Student: The target is a bacterial anti-sigma factor antagonist, and the binder is a 63-residue minibinder.

Target sequence: MKFKTETKNDVTVIRLEEERLDLHFASELKADLLVLAKIPQSKVLLDMAKVDYSDSSGLGAILFGIRQMRMSEGSLKLCNVRPRVLTLIKIAKLDNVIESFDDEEEALESFSARLD

Starting binder: SNIEENIRALGEIAGQADFIVDKYLLLSMIASSEEDEERARKLVLEQVEELERMIEDFIERNQ

Where do they meet?

Tutor: Every structure and outcome here is a computed prediction rather than a measurement. The site is largely helical, with hydrophobic target residues such as L59, L63, I66, L94 and V97 alongside the positively charged K30, R67, R70 and K93. The binder lays its first helix across this surface, while its second helix reaches K93.

Student: The first mutant has D to F at position 18, where the binder's aspartate only grazes target K30. Does that weaken or strengthen the predicted grip?

Tutor: It weakens it greatly, and no reliable bound arrangement emerges. The change trades a negative charge near a lysine for a bulky ring, but so faint a contact hardly explains so large a loss. The starting design remains the running best.

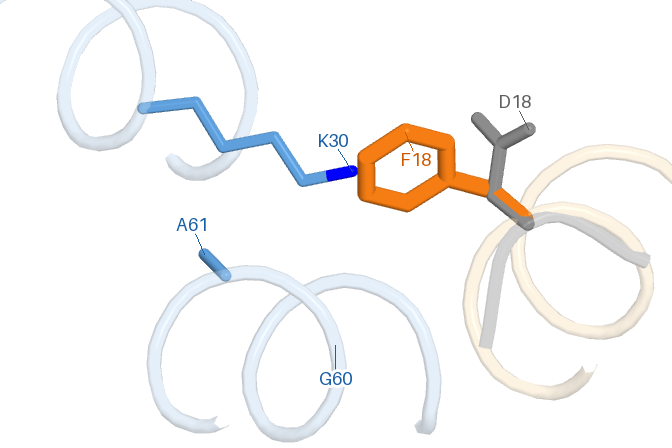
D to F at position 18, overlaid on the starting pose, with the old side chain gray, the new one orange, and target K30, G60 and A61 blue. Only one of the repeated predictions is pictured each time, with dashes for its possible hydrogen bonds; a bond that most other predictions lack is treated as absent in the text.

Student: Suppose we swap in D to L at position 22 and L to V at position 26. D22 forms a salt bridge with target K30 and touches G60, while L26 rests against target L63, I66, R67 and V97. Would that be an upgrade?

Tutor: No, a steep predicted downgrade, with no dependable placement of the binder. Leucine cannot form the salt bridge, and valine has less reach into the hydrophobic patch. Either could be responsible.

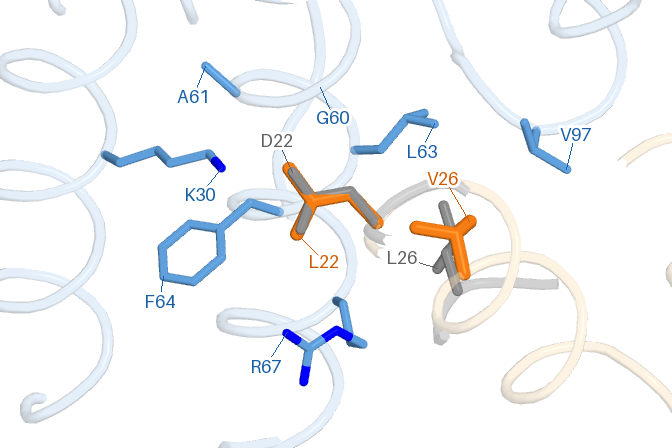
D to L at position 22 and L to V at position 26, overlaid on the starting pose near target K30, G60, L63, R67 and V97.

Student: Binder F19 lies against target S56, L59, L63 and L94. True or false: F to Y at position 19, with L to I at position 26 in that neighboring patch, would outperform the running best.

Tutor: False, the two are predicted to tie. Y19 loses target L94, I26 loses I66, and binder I30 parts from target R70. An aromatic ring and a leucine-sized side chain probably preserve enough packing. A tie leaves the running best in place.

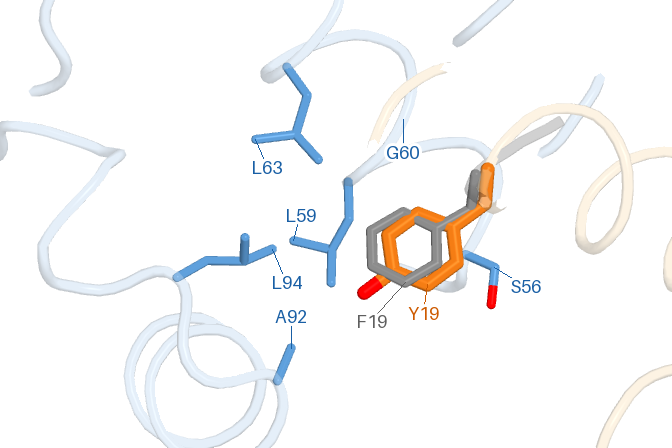
F to Y at position 19, with target S56, L59, L63 and L94.

Student: Binder M29 touches target R67, R70 and M71, whereas binder E56, on the second helix, has no lasting target contact. Does M to F at position 29 with E to R at position 56 weaken binding?

Tutor: No, predicted binding looks unaffected. F29 meets the same residues and R56 stays uninvolved, though binder L43 loses touch with target K93. The ring seems to lie along those long side chains about as well as methionine.

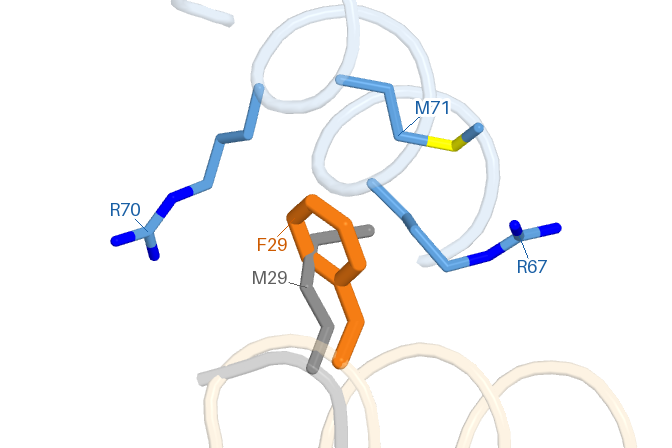
M to F at position 29, with target R67, R70 and M71.

Student: Does I to M at position 30 impair binding? This first-helix isoleucine sits against target R70 and V97.

Tutor: No, modelled binding is left intact. M30 keeps the same partners, suggesting that either hydrophobic shape fits here.

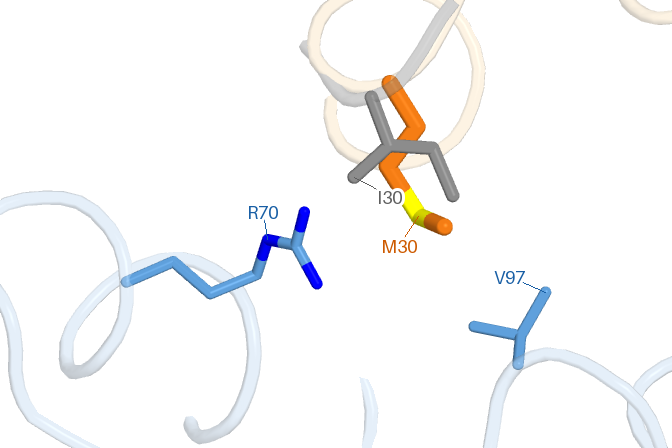
I to M at position 30, with target R70 and V97.

Student: E12, also on the first helix, makes no consistent contact with the target. Is binding worse or better with E to S at position 12?

Tutor: Far worse in the prediction, which cannot place the binder with confidence. The contacts do not explain this. Serine favors helices less than glutamate does, but that is only a possible cause.

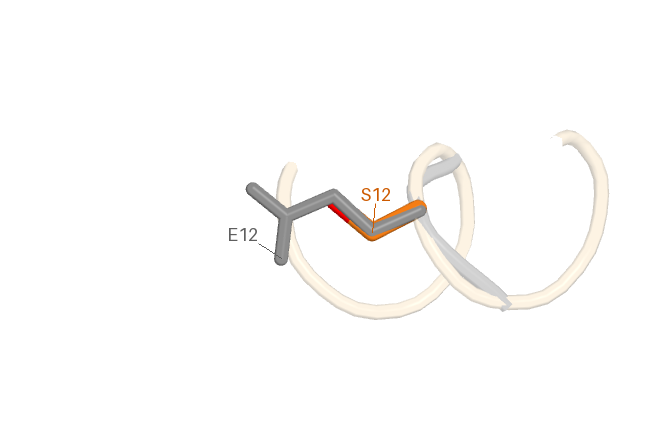
E to S at position 12, overlaid on the starting pose, with no target residue close enough to show.

Student: Binder G11 just brushes target L23, as D18 does target K30. Does G to K at position 11, together with D to F at position 18, weaken or strengthen the grip?

Tutor: It strengthens the predicted grip, and this mutant becomes the running best. K11 and F18 both settle against target L23, plausibly covering it with lysine's hydrocarbon stem and the aromatic ring. F18 alone fares very badly, so K11 matters in this pairing, but we cannot tell what K11 would do by itself.

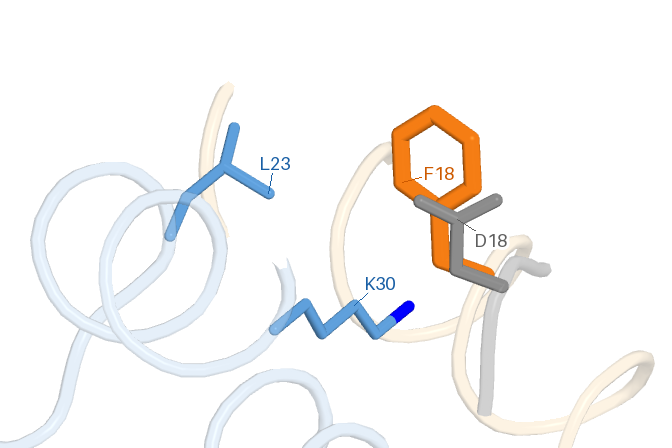
D to F at position 18, with target L23 and K30.

Student: Keeping K11 and F18, suppose we add S to D at position 32, a binder loop residue with no regular target partner. Is that an upgrade?

Tutor: No, the prediction is more of a wash, so it is not kept. D32 finds no partner either, which may be why. A salt bridge from binder E46 to target K93, present at the start but absent from the running best, returns without evident benefit.

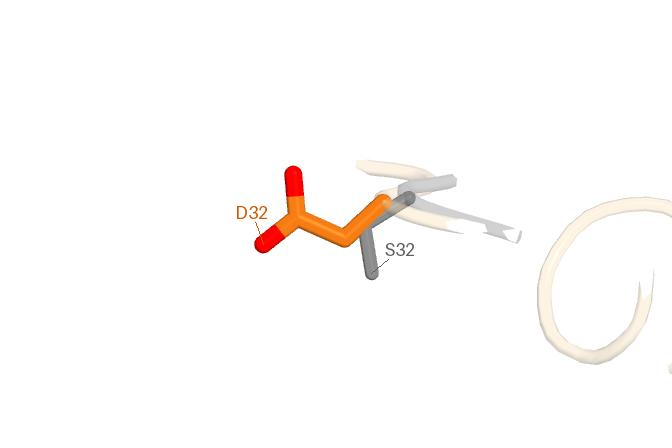
S to D at position 32, with no target residue near enough to draw.

Student: A14, on the binder's first helix, scarcely reaches target L23. True or false: A to I at position 14 would outperform the running best.

Tutor: True, it is predicted to outperform it, and I14 is carried forward. It presses against L23 alongside K11 and F18, and the bridge from binder E46 to target K93 reappears. Positions 11, 14 and 18 share a helical face, so the larger side chain probably fills out a hydrophobic cluster around that leucine.

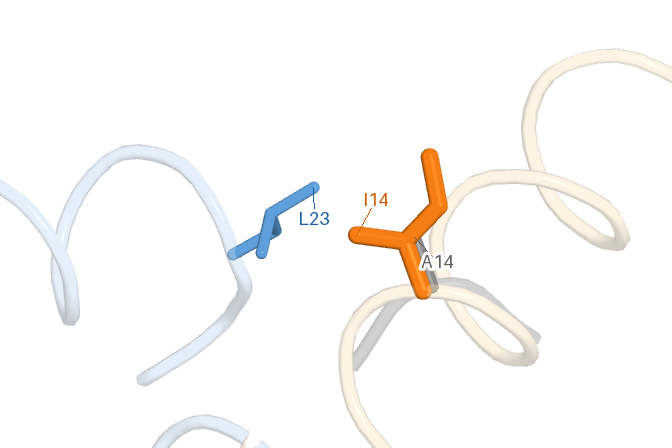
A to I at position 14, with target L23.

Student: Binder L25 leans on target R67. Does L to V at position 25 weaken binding?

Tutor: Yes, predicted binding falls sharply. V25 still touches R67. Binder I30 loses target R70, while binder Q16 gains a backbone hydrogen bond to target S56 and binder L26 reaches target V97. These mixed shifts offer no clear explanation, though valine's shorter reach and poorer fit in helices may contribute.

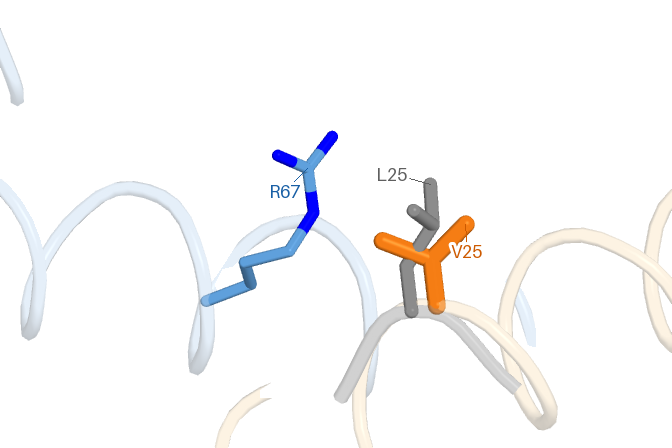
L to V at position 25, with target R67.

Student: In the running best, M29 touches target R67 and R70. Does M to F at position 29, by itself, impair binding?

Tutor: No, computed binding is about the same, and M29 stays. F29 keeps those contacts and adds target M71, so extra contact here apparently brings little.

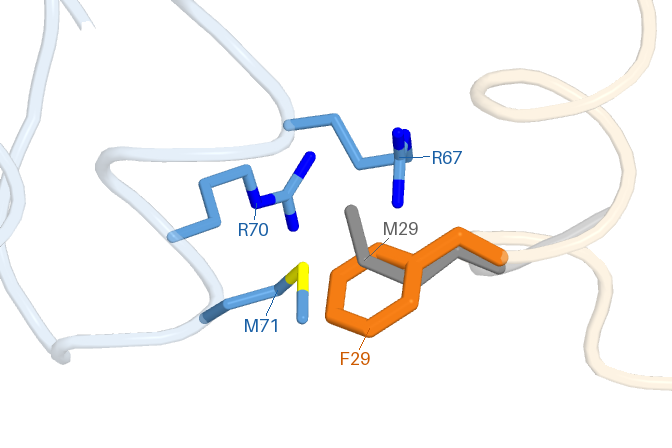
M to F at position 29, beside target R67, R70 and M71.

Student: Binder L26 now contacts target L63, I66 and R67, while R39, on the second helix, has no stable target contact. Is binding worse or better with L to P at position 26 and R to E at position 39?

Tutor: Much worse, as modelled, with no trustworthy docking. Proline is the likelier culprit, since it removes leucine's packing and lacks the backbone hydrogen that a helix needs for bonding. The charge reversal cannot be ruled out, however.

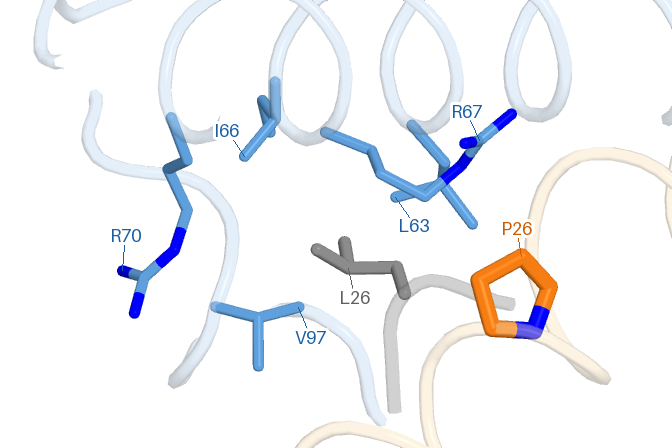
L to P at position 26, overlaid on the earlier pose near target L63, I66, R67 and V97.

Student: Binder D22 pairs with target K30 and touches G60 and F64, and binder L25 meets target R67. Do D to E at position 22 and L to M at position 25 weaken or strengthen the grip?

Tutor: They weaken the predicted grip. E22 retains G60 and F64 but forms its salt bridge with R67 instead, and M25 still meets R67. Binder Q16 and L26 gain packing against target S56 and V97, respectively. The shorter aspartate may suit K30 better, although the methionine could also carry a cost.

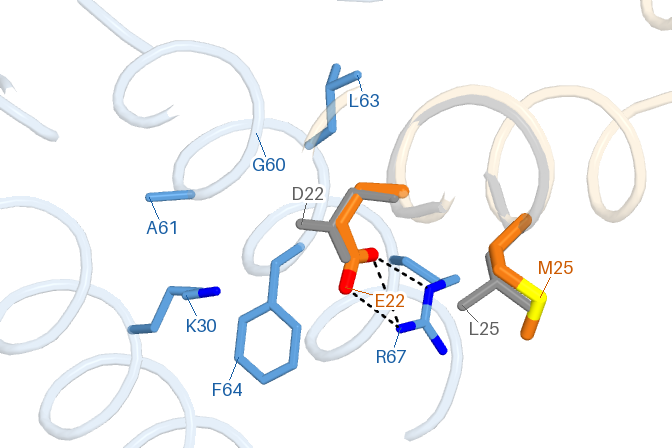
D to E at position 22 and L to M at position 25, with target K30, G60, F64 and R67.

Student: Binder K23 lies against target L63 and L94 and hydrogen-bonds to the backbone of A92. Would K to M at position 23 be an upgrade?

Tutor: Yes, a predicted upgrade, and it joins the running best. M23 gives up the hydrogen bond but stays against the leucines. Elsewhere, binder Q16 gains a backbone hydrogen bond to target S56, and binder F19 and L26 reach target G60 and V97, respectively. Methionine probably suits this greasy spot because it offers a long, flexible chain without a charge to bury.

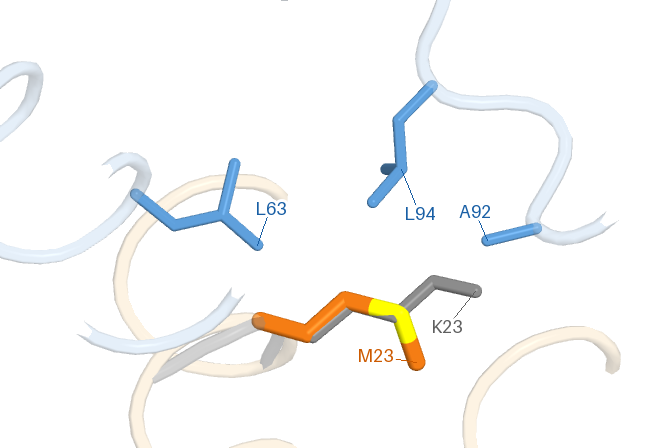
K to M at position 23, with target L63, A92 and L94.

Student: Binder D22 still meets target K30, G60 and F64, and binder L26 covers target L63, I66, R67 and V97. True or false: D to N at position 22 with L to Y at position 26 would outperform the running best.

Tutor: False, it is expected to underperform badly, and its position on the target is uncertain. Asparagine lacks the charge for the salt bridge, and tyrosine may crowd the patch. Their effects cannot be separated.

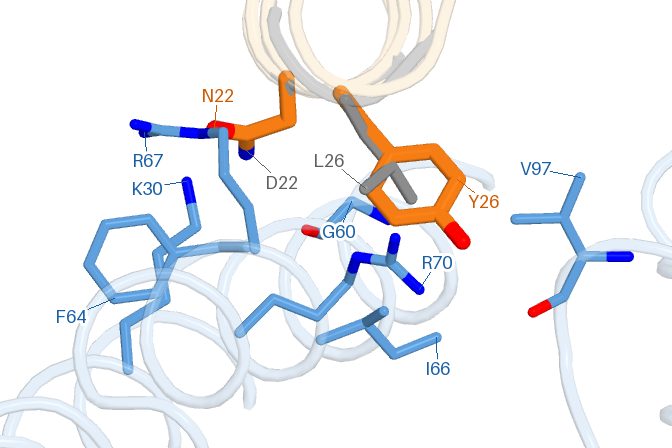
D to N at position 22 and L to Y at position 26, overlaid on the earlier pose near target K30, F64, I66, R67 and V97.

Student: Does D to Y at position 22 with M to L at position 29 weaken binding? That replaces the partner of target K30 and the residue against target R67 and R70.

Tutor: Yes, severely in the prediction, which yields no convincing complex. Tyrosine removes the charge and may be too large beside target G60. Every mutant replacing D22 does worse, which suggests it matters, though each carries a second change.

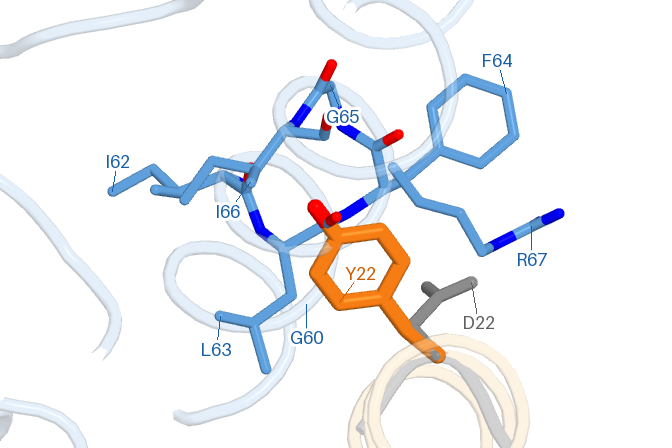
D to Y at position 22, overlaid on the earlier pose near target G60, L63, F64 and R67.

Student: Binder F19 now nestles among target S56, L59, G60, L63 and L94. Does F to L at position 19 impair binding?

Tutor: Yes, modelled binding is heavily impaired. The binder shifts, L19 holds no persistent contact, and Q16 loses its backbone hydrogen bond to target S56. Since tyrosine is tolerated in an earlier mutant, a broad aromatic ring seems to be what seats the helix here.

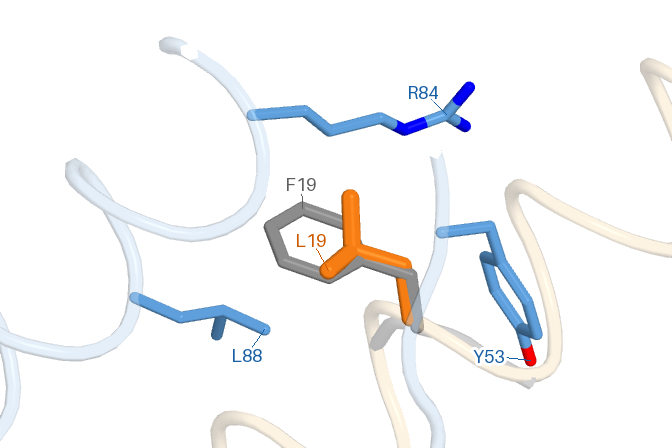
F to L at position 19, with the old binder overlaid on the new pose and target Y53, R84 and L88 shown.

Student: In the running best, E12 skims target Y53, D55 and S56. Is binding worse or better with E to F at position 12?

Tutor: Neither, predicted binding is essentially unchanged, and E12 stays. F12 rests on target D55, a charged residue that probably offers the ring little. Glutamate thus appears dispensable in this design, and the earlier serine result remains unexplained by contacts.

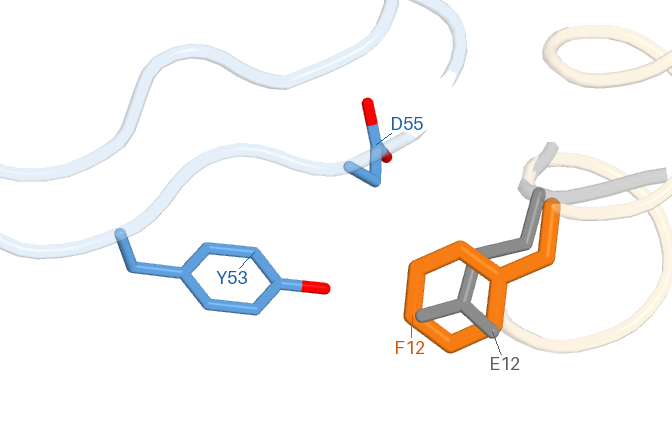
E to F at position 12, with target Y53 and D55.

Student: Which design is best overall?

Tutor: The one combining G to K at position 11, A to I at position 14, D to F at position 18 and K to M at position 23. It is predicted to bind far better than the start, with a confidently modelled interface.

Final binder: SNIEENIRALKEIIGQAFFIVDMYLLLSMIASSEEDEERARKLVLEQVEELERMIEDFIERNQ

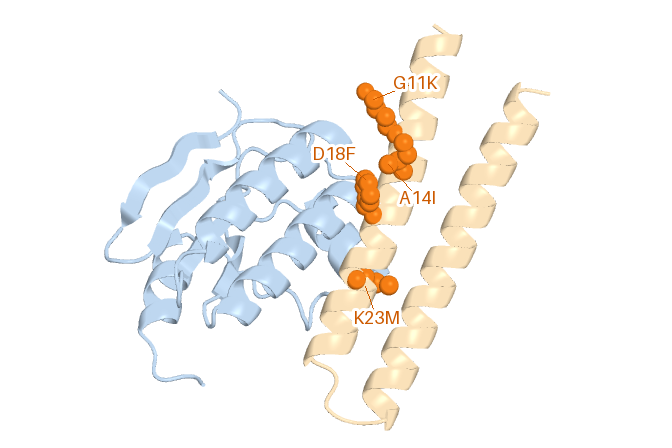
The whole final complex, with the target pale blue, the binder pale orange, and side chains that differ from the start as orange spheres.

Student: So what does this target want from a binder?

Tutor: The predictions favor a helix with a mostly hydrophobic face. At its center are an aromatic ring at position 19, methionine rather than lysine at 23, and a leucine-sized side chain at 26, together covering the patch around target L63, L94 and V97. They also favor K11, I14 and F18 as a group around target L23, and apparently aspartate at 22 for target K30.

Leucine is preferred at 25, against target R67. Position 29 accepts methionine or phenylalanine, and 30 isoleucine or methionine. Binder Q16 hydrogen-bonds to target S56, and binder L43 and E46 engage target K93, though no mutant probes those positions.

The predictions argue against losing the ring at 19, serine at 12, valine at 25, and F18 without K11. Less certainly, because those changes come in pairs, they also argue against replacing D22 or putting valine, proline or tyrosine at 26.